User: The nanobody here covers a helical patch and the neighboring strands and loops of a bacterial conjugal transfer protein.

Target: MFNDWFVLLKKLSKNNYSTKDIICPECGQKNIECIFVGNSTTHIGYLPIWCRSCNKGIQISRVEIPKKVNMIEFGDLEAIKNMIPSFEHIVPK

Starting nanobody: QVQLVESGGGLVQAGGSLRLSCAASGSDILFFPMGWYRQAPGKQREVVATSGNGGRTNYADSVKGRFTISRDNDKNTVDLQMNNLKPEDTADYYCRAGISVAGSPDLDYWGQGTQVTVSS

Co-folded model of the target and the binder:
Amino acid sequence: MFNDWFVLLKKLSKNNYSTKDIICPECGQKNIECIFVGNSTTHIGYLPIWCRSCNKGIQISRVEIPKKVNMIEFGDLEAIKNMIPSFEHIVPK
Amino acid sequence: QVQLVESGGGLVQAGGSLRLSCAASGSDILFFPMGWYRQAPGKQREVVATSGNGGRTNYADSVKGRFTISRDNDKNTVDLQMNNLKPEDTADYYCRAGISVAGSPDLDYWGQGTQVTVSS
């Protein structure tokens, strides 16, 4: 289960984190979303990835954020709240 | 699941050079922070060099300017070029891949190590 999400992360990283046509490994729906949250000066932050349909996902912390992708600032609490739901975190075993 | 194998250690005279290589299997290291650590006899394991998932590097003060960490995501390897070696660099050298996942303890994968001995 977690390994399937990690395979999905690899696919996202190779396609500029576009979620188009990405299939959820838990429910099979094409409803994956992700957005980097971090510090725009250091480009360090975290990456939640979740399925809009089954509300499951992963969150990878302490990662470098690519310069050419959209991100939310740590301090933009309204954007974080509005764009990232509470979802069930799939974790490594 | 991630397996790490170090190579390139050996005996070298002070002032010499070695290149250590860490080959990863089981998963692609593209998104893994990676690092080289060392442990001399009777001492605690210490960080030598790290490479973040985006290529940011950091070095211990004792090796800065002499050692260079590099990664090759296509070959799934992380190397440590060690120049101007000193007897104090004698240690077992370990490769690490670590990842932080919310809701879980950090995942750390370690190699078995490769021995570097620097003779005076």
């Amino acid at each position: 289960m977690f390994n399937d999400w990690f395979v999905l992360l690899k696919k996202l990283s190779k396609n500029n984190y576009s979620t188009k046509d990405i299939i959820c490994p838990e429910c099979g729906q094409k409803n994956i979303e992700c957005i980097f949250v971090g510090n725009s000066t250091t480009h360090i932050g975290y990456l939640p990835i979740w399925c809009r349909s089954c509300n499951k996902g992963i969150q990878i912390s302490r990662v470098e954020i690519p310069k050419k992708v959209n991100m939310i600032e740590f301090g933009d609490l309204e954007a974080i709240k509005n764009m990232i739901p509470s979802f069930e975190h799939i974790v490594p075993k | 699941q991630v397996q790490l194998v170090e190579s390139g250690g050996g005996l070298v005279q002070a002032g010499g050079s070695l290149r250590l290589s860490c080959a990863a299997s089981g998963s692609d290291i593209l998104f893994f922070p990676m690092g080289w650590y060392r442990q001399a006899p009777g001492k605690q394991r210490e960080v030598v060099a790290t490479s973040g998932n985006g290529g940011r590097t950091n070095y211990a003060d004792s090796v800065k300017g002499r050692f260079t960490i590099s990664r090759d995501n296509d070959k799934n390897t992380v190397d440590l070029q060690m120049n101007n070696l000193k007897p104090e660099d004698t240690a077992d050298y370990y490769c690490r891949a670590g990842i932080s996942v919310a809701g879980s303890p950090d995942l750390d994968y370690w190699g078995q190590g490769t021995q570097v001995t620097v003779s005076s």

How do they meet?

Reply: With each chain numbered sequentially, the binder's CDR1 lies against the helical patch around target Phe6 and Lys10. CDR2 hydrogen-bonds to target Glu64, while CDR3 follows the strand from Gln59 to Arg62 and reaches Pro92. None of these binders has been made or assayed, so all structures and outcomes are predictions. Each round is compared with the baseline, the best design so far.

User: The first round is Asn53Arg/Gly54His in the binder. Asn53 rests against target Val63 and Glu64, and both old residues hydrogen-bond to Glu64. What happens?

Reply: Predicted affinity is lower, so the starting design stays. No reliable binding pose emerges. Two bulky side chains may crowd this turn, though neither can be blamed alone.

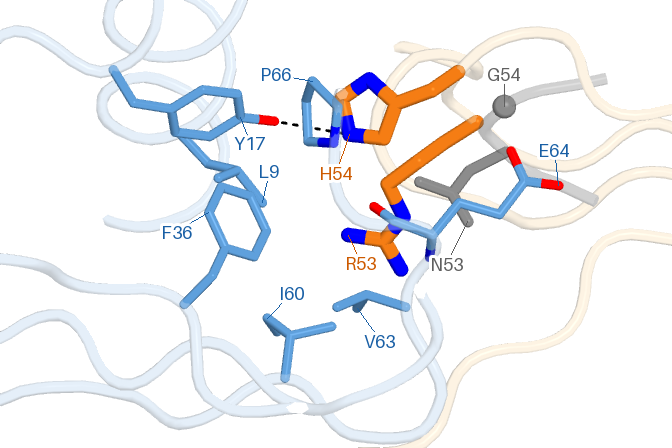
Asn53Arg/Gly54His near target Val63, Glu64 and Pro66, with old side chains gray, new ones orange and target residues blue. Dashes in these pictures mark polar contacts in a single prediction; the text goes by what most predictions agree on, which may be fewer bonds.

User: What about Gly54Val/Val101Ile? Gly54 bonds to target Glu64 through its backbone, and Val101 touches target Phe2 and Pro92.

Reply: The modelled interface improves, and both changes enter the baseline. Val54 keeps the backbone bond and now leans on Glu64 and Pro66, while Ile101 keeps valine's partners. Binder Phe31 also reaches target Tyr17, and binder Asn53 adds a bond to Glu64. Burying more nonpolar surface is a plausible reason.

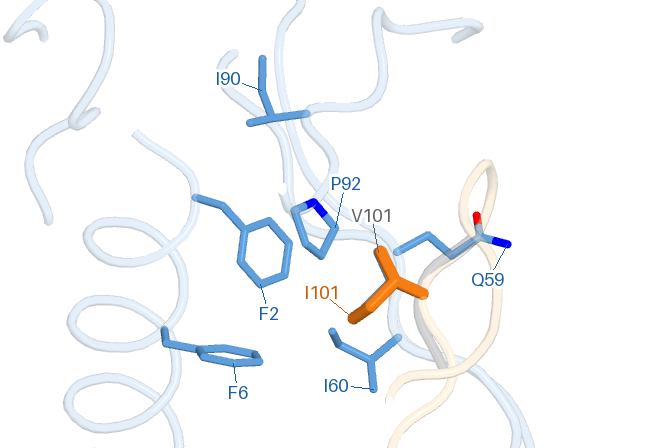
Val101Ile beside target Phe2, Phe6 and Pro92.

User: And Phe31Trp/Gly52Tyr? Phe31 sits against target Leu9, Ser13 and Tyr17, while Gly52 only grazes target Glu64.

Reply: Predicted affinity is much lower, and the pair is dropped. The binder's placement becomes uncertain, so there are no contacts to interpret. One or both of the large rings may not fit.

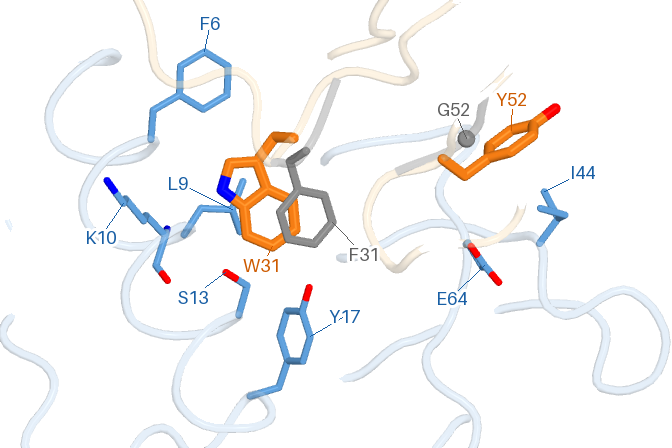
Phe31Trp/Gly52Tyr with target Leu9, Tyr17, Ile44 and Glu64.

User: Next is Asp28Glu/Ser104Asn. Asp28 forms a salt bridge with target Lys10, and Ser104 touches target Val91.

Reply: This is predicted to diminish binding, so the baseline stands. Glu28 retains the salt bridge and Asn104 extends to Pro92, but binder Phe31 loses target Tyr17 and binder Ile101 loses Pro92. The longer side chains may nudge their neighbors out of place.

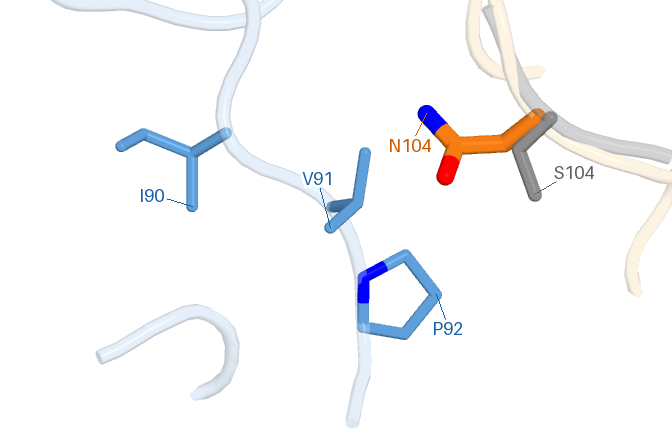
Ser104Asn beside target Ile90, Val91 and Pro92.

User: How does Leu30Asn/Phe31Met fare? Leu30 just brushes target Lys10 and Ser13, and Phe31 contacts Leu9, Ser13 and Tyr17.

Reply: Predicted affinity is essentially unchanged, and neither is kept. Asn30 hydrogen-bonds to Ser13, and flexible, nonpolar Met31 covers the same residues as phenylalanine. Binder Asn53 loses its added bond to target Glu64, so gains and losses may cancel.

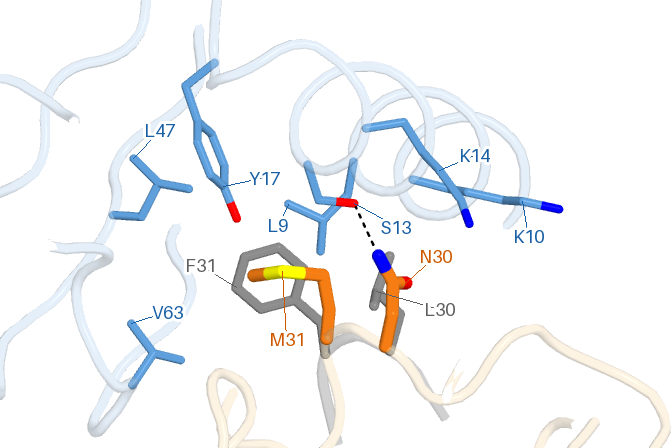
Leu30Asn/Phe31Met near target Leu9, Lys10, Ser13 and Tyr17.

User: Now take Leu30Phe/Phe31Leu/Arg56Tyr. Leu30 and Phe31 sit as before, while Arg56 hydrogen-bonds to the backbone of target Thr42 and contacts Glu64.

Reply: The trio is predicted to boost binding greatly and becomes the baseline. Phe30 spreads across target Phe6, Leu9, Lys10 and Ser13, and Leu31 settles on Phe6 and Leu9. Tyr56 gives up Thr42 but lies against target His43 and Glu64, keeping its backbone bond to the latter. Fuller coverage of the hydrophobic helix face probably helps, although the credit cannot be divided.

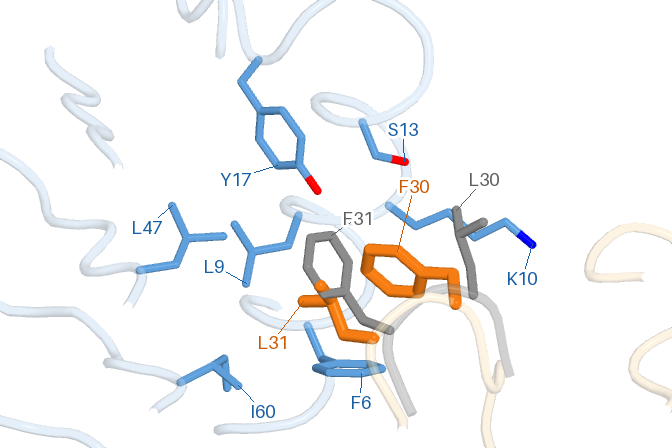
Leu30Phe/Phe31Leu against target Phe6, Leu9, Lys10 and Ser13.

User: What of Tyr56Phe/Ser104Gly? Tyr56 lies against target His43 and Glu64, and Ser104 against Val91.

Reply: The modelled interface deteriorates sharply, so both old residues stay. Phe56 preserves tyrosine's contacts, while Gly104 nearly loses Val91. Glycine may loosen CDR3, or the tyrosine hydroxyl may matter, but the contacts hardly explain so large a drop.

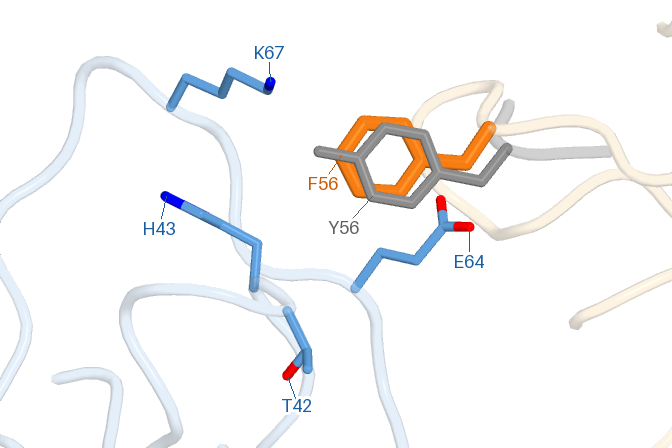
Tyr56Phe near target Thr42, His43, Glu64 and Lys67.

User: Consider Asp28Asn/Ala102Ile. Asp28 pairs with target Lys10, and Ala102 touches target Gln59 and bonds to it backbone to backbone.

Reply: These are predicted to destabilize the complex severely and are discarded. Neutral Asn28 touches Lys10 without a salt bridge. Ile102 adds target Ser61 and His89, yet binder Phe30 comes off Phe6 and Leu9. Those losses on the helix seem to outweigh the new strand contacts.

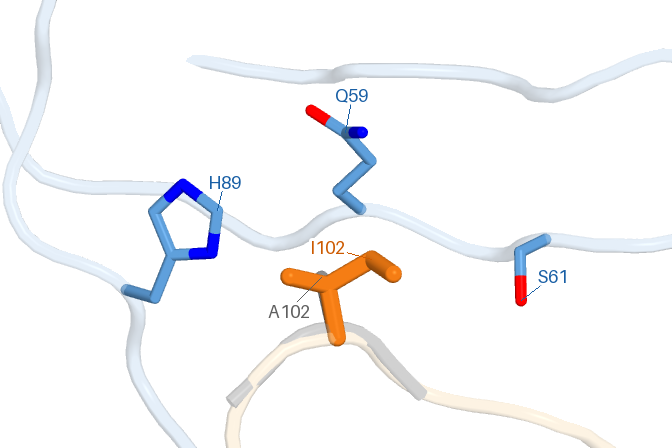
Ala102Ile beside target Gln59, Ser61 and His89.

User: And Phe30Trp/Leu31Phe/Ile99Gly? All three old residues touch target Phe6. Phe30 also covers Leu9, Lys10 and Ser13, Leu31 meets Leu9, and Ile99 meets Ile60.

Reply: Predicted affinity holds about level, and the baseline remains. Trp30 keeps phenylalanine's partners, and Phe31 additionally reaches target Leu47, Ile60 and Val63, but Gly99 has no lasting contact. Binder Phe32 picks up Ile60, while CDR2 gains hydrogen bonds and loses Val63. The larger rings may compensate for the missing isoleucine.

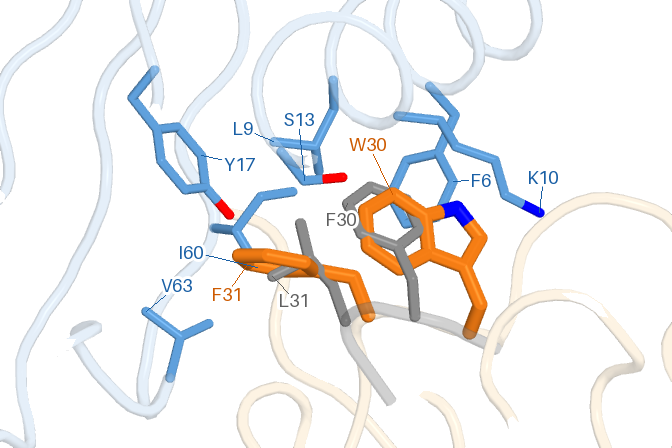
Phe30Trp/Leu31Phe among target Phe6, Leu9, Ile60 and Val63.

User: What does Phe30Leu/Tyr56Arg do? Phe30 covers the helix from target Phe6 to Ser13, and Tyr56 rests on His43 and Glu64.

Reply: Predicted affinity is far lower, and the pair is set aside. Leu30 touches only target Lys14. Arg56 regains the Thr42 bond but lacks the ring's packing, and binder Asn53 loses Val63 and a bond to Glu64. Since both are starting residues, the earlier gain apparently needs at least one of these rings and does not come from Leu31 alone.

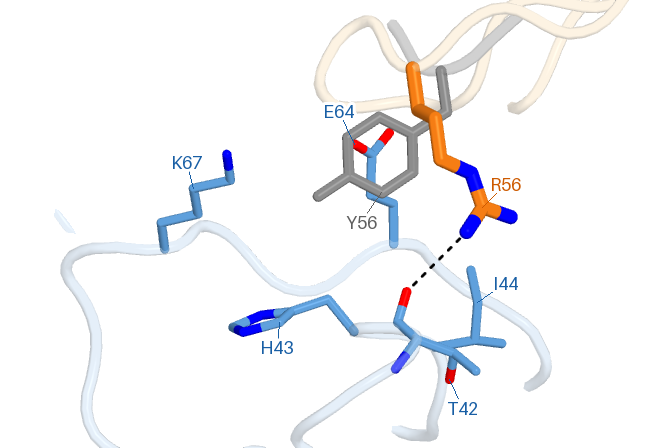
Tyr56Arg near target Thr42, His43, Ile44 and Glu64.

User: And Phe30Leu/Tyr56Leu, replacing the same rings on the helix and at target His43 and Glu64?

Reply: The modelled interface deteriorates, though less steeply, and the baseline holds. Leu30 again shifts to Lys14, and binder Asn53 suffers the same losses. Leu56 misses His43 but still presses on Glu64. These two rounds differ only at position 56, suggesting that packing there is worth more than arginine's charge.

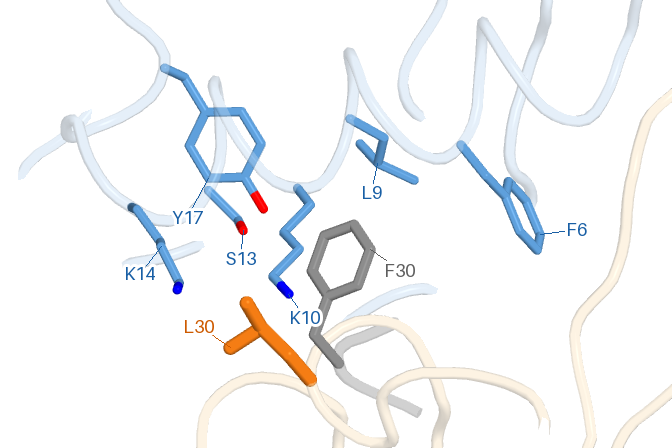
Phe30Leu near target Phe6, Leu9, Ser13 and Lys14.

User: What about Pro33Ile/Gly98Arg? Pro33 only skims target Arg62, and Gly98 has no persistent target contact.

Reply: The pair is predicted to stabilize the complex and is carried forward. Ile33 still only skims Arg62, and Arg98 finds no regular partner. The contacts do not explain the gain, which might come from the shape of the binder's own loops.

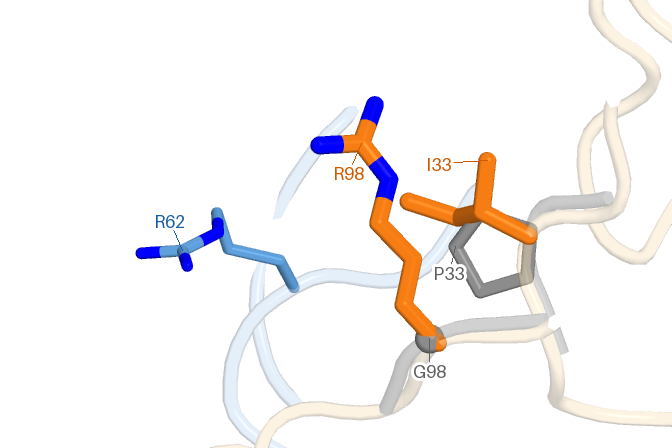
Pro33Ile/Gly98Arg with target Arg62.

User: Next comes Phe30Tyr/Val54Leu. Phe30 lies on target Phe6, Leu9, Lys10 and Ser13, and Val54 on Glu64 and Pro66.

Reply: These are predicted to diminish binding greatly and are not kept. Tyr30 is left grazing Ser13. Leu54 keeps valine's contacts, but binder Tyr56 loses its backbone bond to Glu64. The added hydroxyl may be hard to bury against the helix, although Leu54 could contribute.

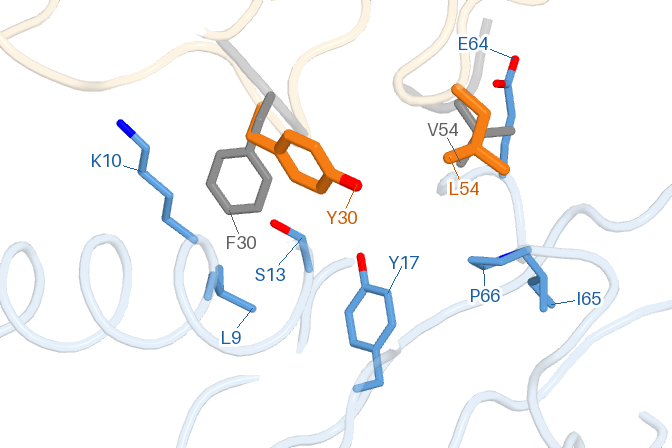
Phe30Tyr/Val54Leu near target Leu9, Ser13, Glu64 and Pro66.

User: How about Asp28Tyr/Gly52Arg? Asp28 has its salt bridge with target Lys10, and Gly52 scarcely meets Glu64.

Reply: Predicted affinity is higher, and both join the baseline. Tyr28 trades the salt bridge for packing on target Val7 and Lys10. Arg52 lies along target Ile44 and Glu64 and hydrogen-bonds to the Arg62 backbone. Binder Leu31 swaps Leu9 for Ile60, Tyr56 bonds to the target Thr42 backbone, and Asn53 drops a bond to Glu64. The added packing plausibly repays the lost charge pair, and slender arginine may fit where a rigid ring would not.

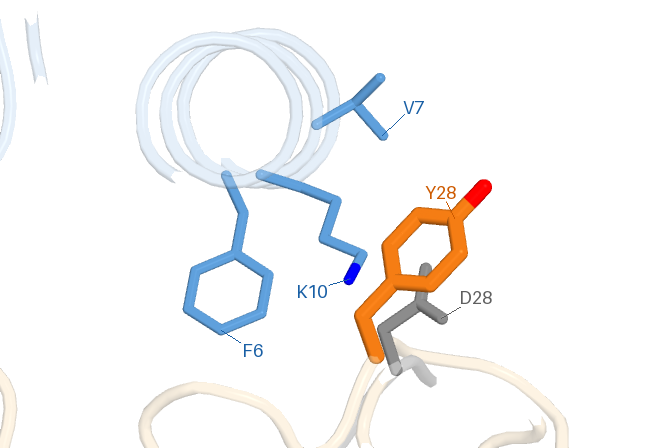
Asp28Tyr beside target Phe6, Val7 and Lys10.

User: And Tyr28Asn/Ile33Met? Tyr28 covers target Val7 and Lys10, while Ile33 is at the fringe of Arg62.

Reply: This is predicted to destabilize the complex, so the baseline is retained. Asn28 keeps Lys10 and bonds to the Phe6 backbone but loses Val7, and Met33 makes no consistent contact. Binder Phe30 and Leu31 both leave target Phe6, and binder Arg98 comes close to the likewise positive target Arg62. Poorer packing and repulsion may both contribute.

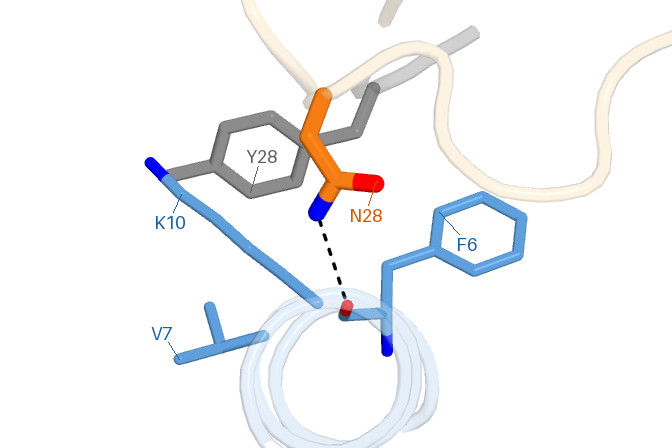
Tyr28Asn beside target Phe6, Val7 and Lys10.

User: What follows from Tyr28Asp/Phe30Asp/Tyr56His? The first two rings cover the helix around target Lys10, and Tyr56 contacts Thr42, Ile44 and Glu64.

Reply: The modelled interface deteriorates badly, and none is adopted. Asp28 touches Lys10 without restoring the salt bridge, Asp30 holds only Ser13, and His56 keeps just the backbone bond to Glu64. Binder Leu31 also leaves Phe6. Small polar residues seem unable to replace the rings' packing, even with lysines nearby to attract the acids.

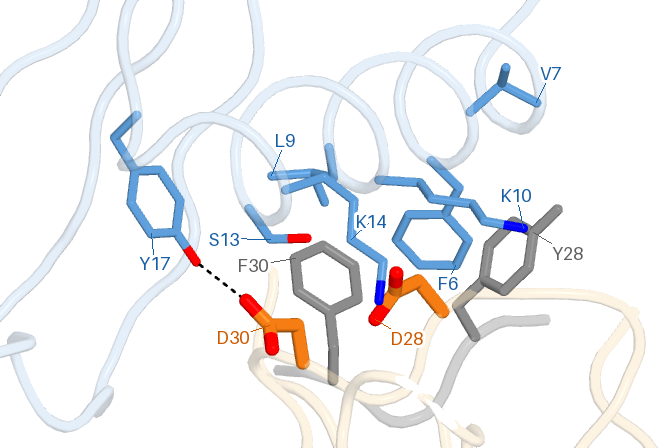
Tyr28Asp/Phe30Asp along target Phe6, Val7, Lys10 and Ser13.

User: And Ser27Ala/Leu31Tyr? Ser27 lightly brushes target Phe6, and Leu31 sits on Phe6 and Ile60.

Reply: Predicted affinity falls much lower, leaving the baseline in place. Ala27 has no stable contact. Tyr31 moves to target Leu9, Ser13 and Tyr17, hydrogen-bonding to Tyr17 and the Leu9 backbone. Meanwhile, binder Tyr28 leaves Val7 and Phe30 leaves Phe6 and Leu9. Satisfying the new hydroxyl may pull CDR1 off the hydrophobic patch.

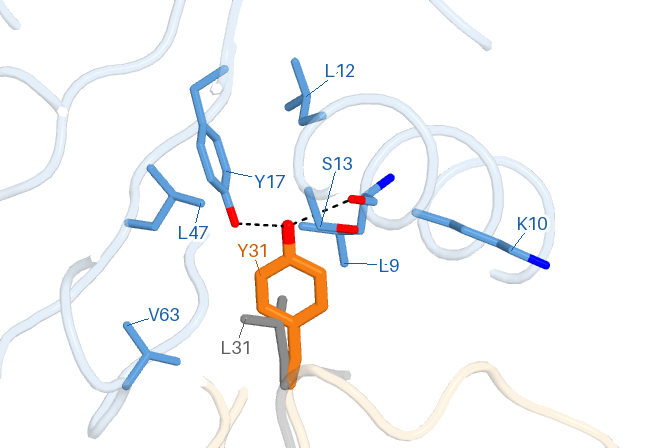
Leu31Tyr near target Leu9, Ser13 and Tyr17.

User: Which design comes out best overall?

Reply: The one carrying Asp28Tyr/Leu30Phe/Phe31Leu/Pro33Ile/Gly52Arg/Gly54Val/Arg56Tyr/Gly98Arg/Val101Ile. Its predicted affinity is far higher than the starting nanobody's, and its interface is modelled with confidence.

Final nanobody: QVQLVESGGGLVQAGGSLRLSCAASGSYIFLFIMGWYRQAPGKQREVVATSRNVGYTNYADSVKGRFTISRDNDKNTVDLQMNNLKPEDTADYYCRARISIAGSPDLDYWGQGTQVTVSS

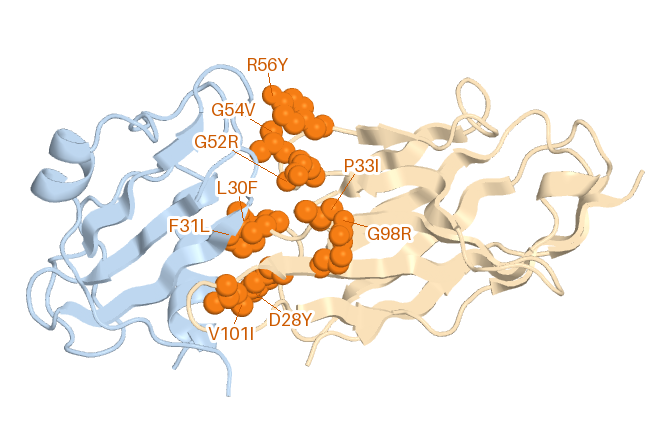
The final complex, with the target pale blue, the binder pale orange and side chains that differ from the start as orange spheres.

User: So what does this target want from a binder?

Reply: The predictions favor hydrophobic coverage of the helix around target Phe6. That means tyrosine at binder position 28, phenylalanine or perhaps tryptophan at 30, and a moderate nonpolar residue at 31, such as leucine, phenylalanine or methionine. Framework Asp74 adds salt bridges to target Lys10 and Lys14.

Around target Glu64, they favor preserving CDR2's backbone hydrogen bonds, with Arg52, Asn53, Val54 and Tyr56 supplying the packing. In CDR3, the best design keeps Ile99 and Ile101 on nonpolar residues, Ser100 and Ala102 paired with the target strand, Ser104 on target Val91, and Asp106 bridged to target Arg62. Ile33 and Arg98 are favored together for unclear reasons.

The predictions argue against tyrosine at 30 or 31, tryptophan at 31 alongside tyrosine at 52, bulky residues at both 53 and 54, and replacing the rings at 28, 30 and 56 with smaller side chains. Because the changes came in groups, these preferences are inferences. The most consistent warning is to avoid combinations that pull Phe30 off target Phe6 and Leu9, even when they add contacts elsewhere.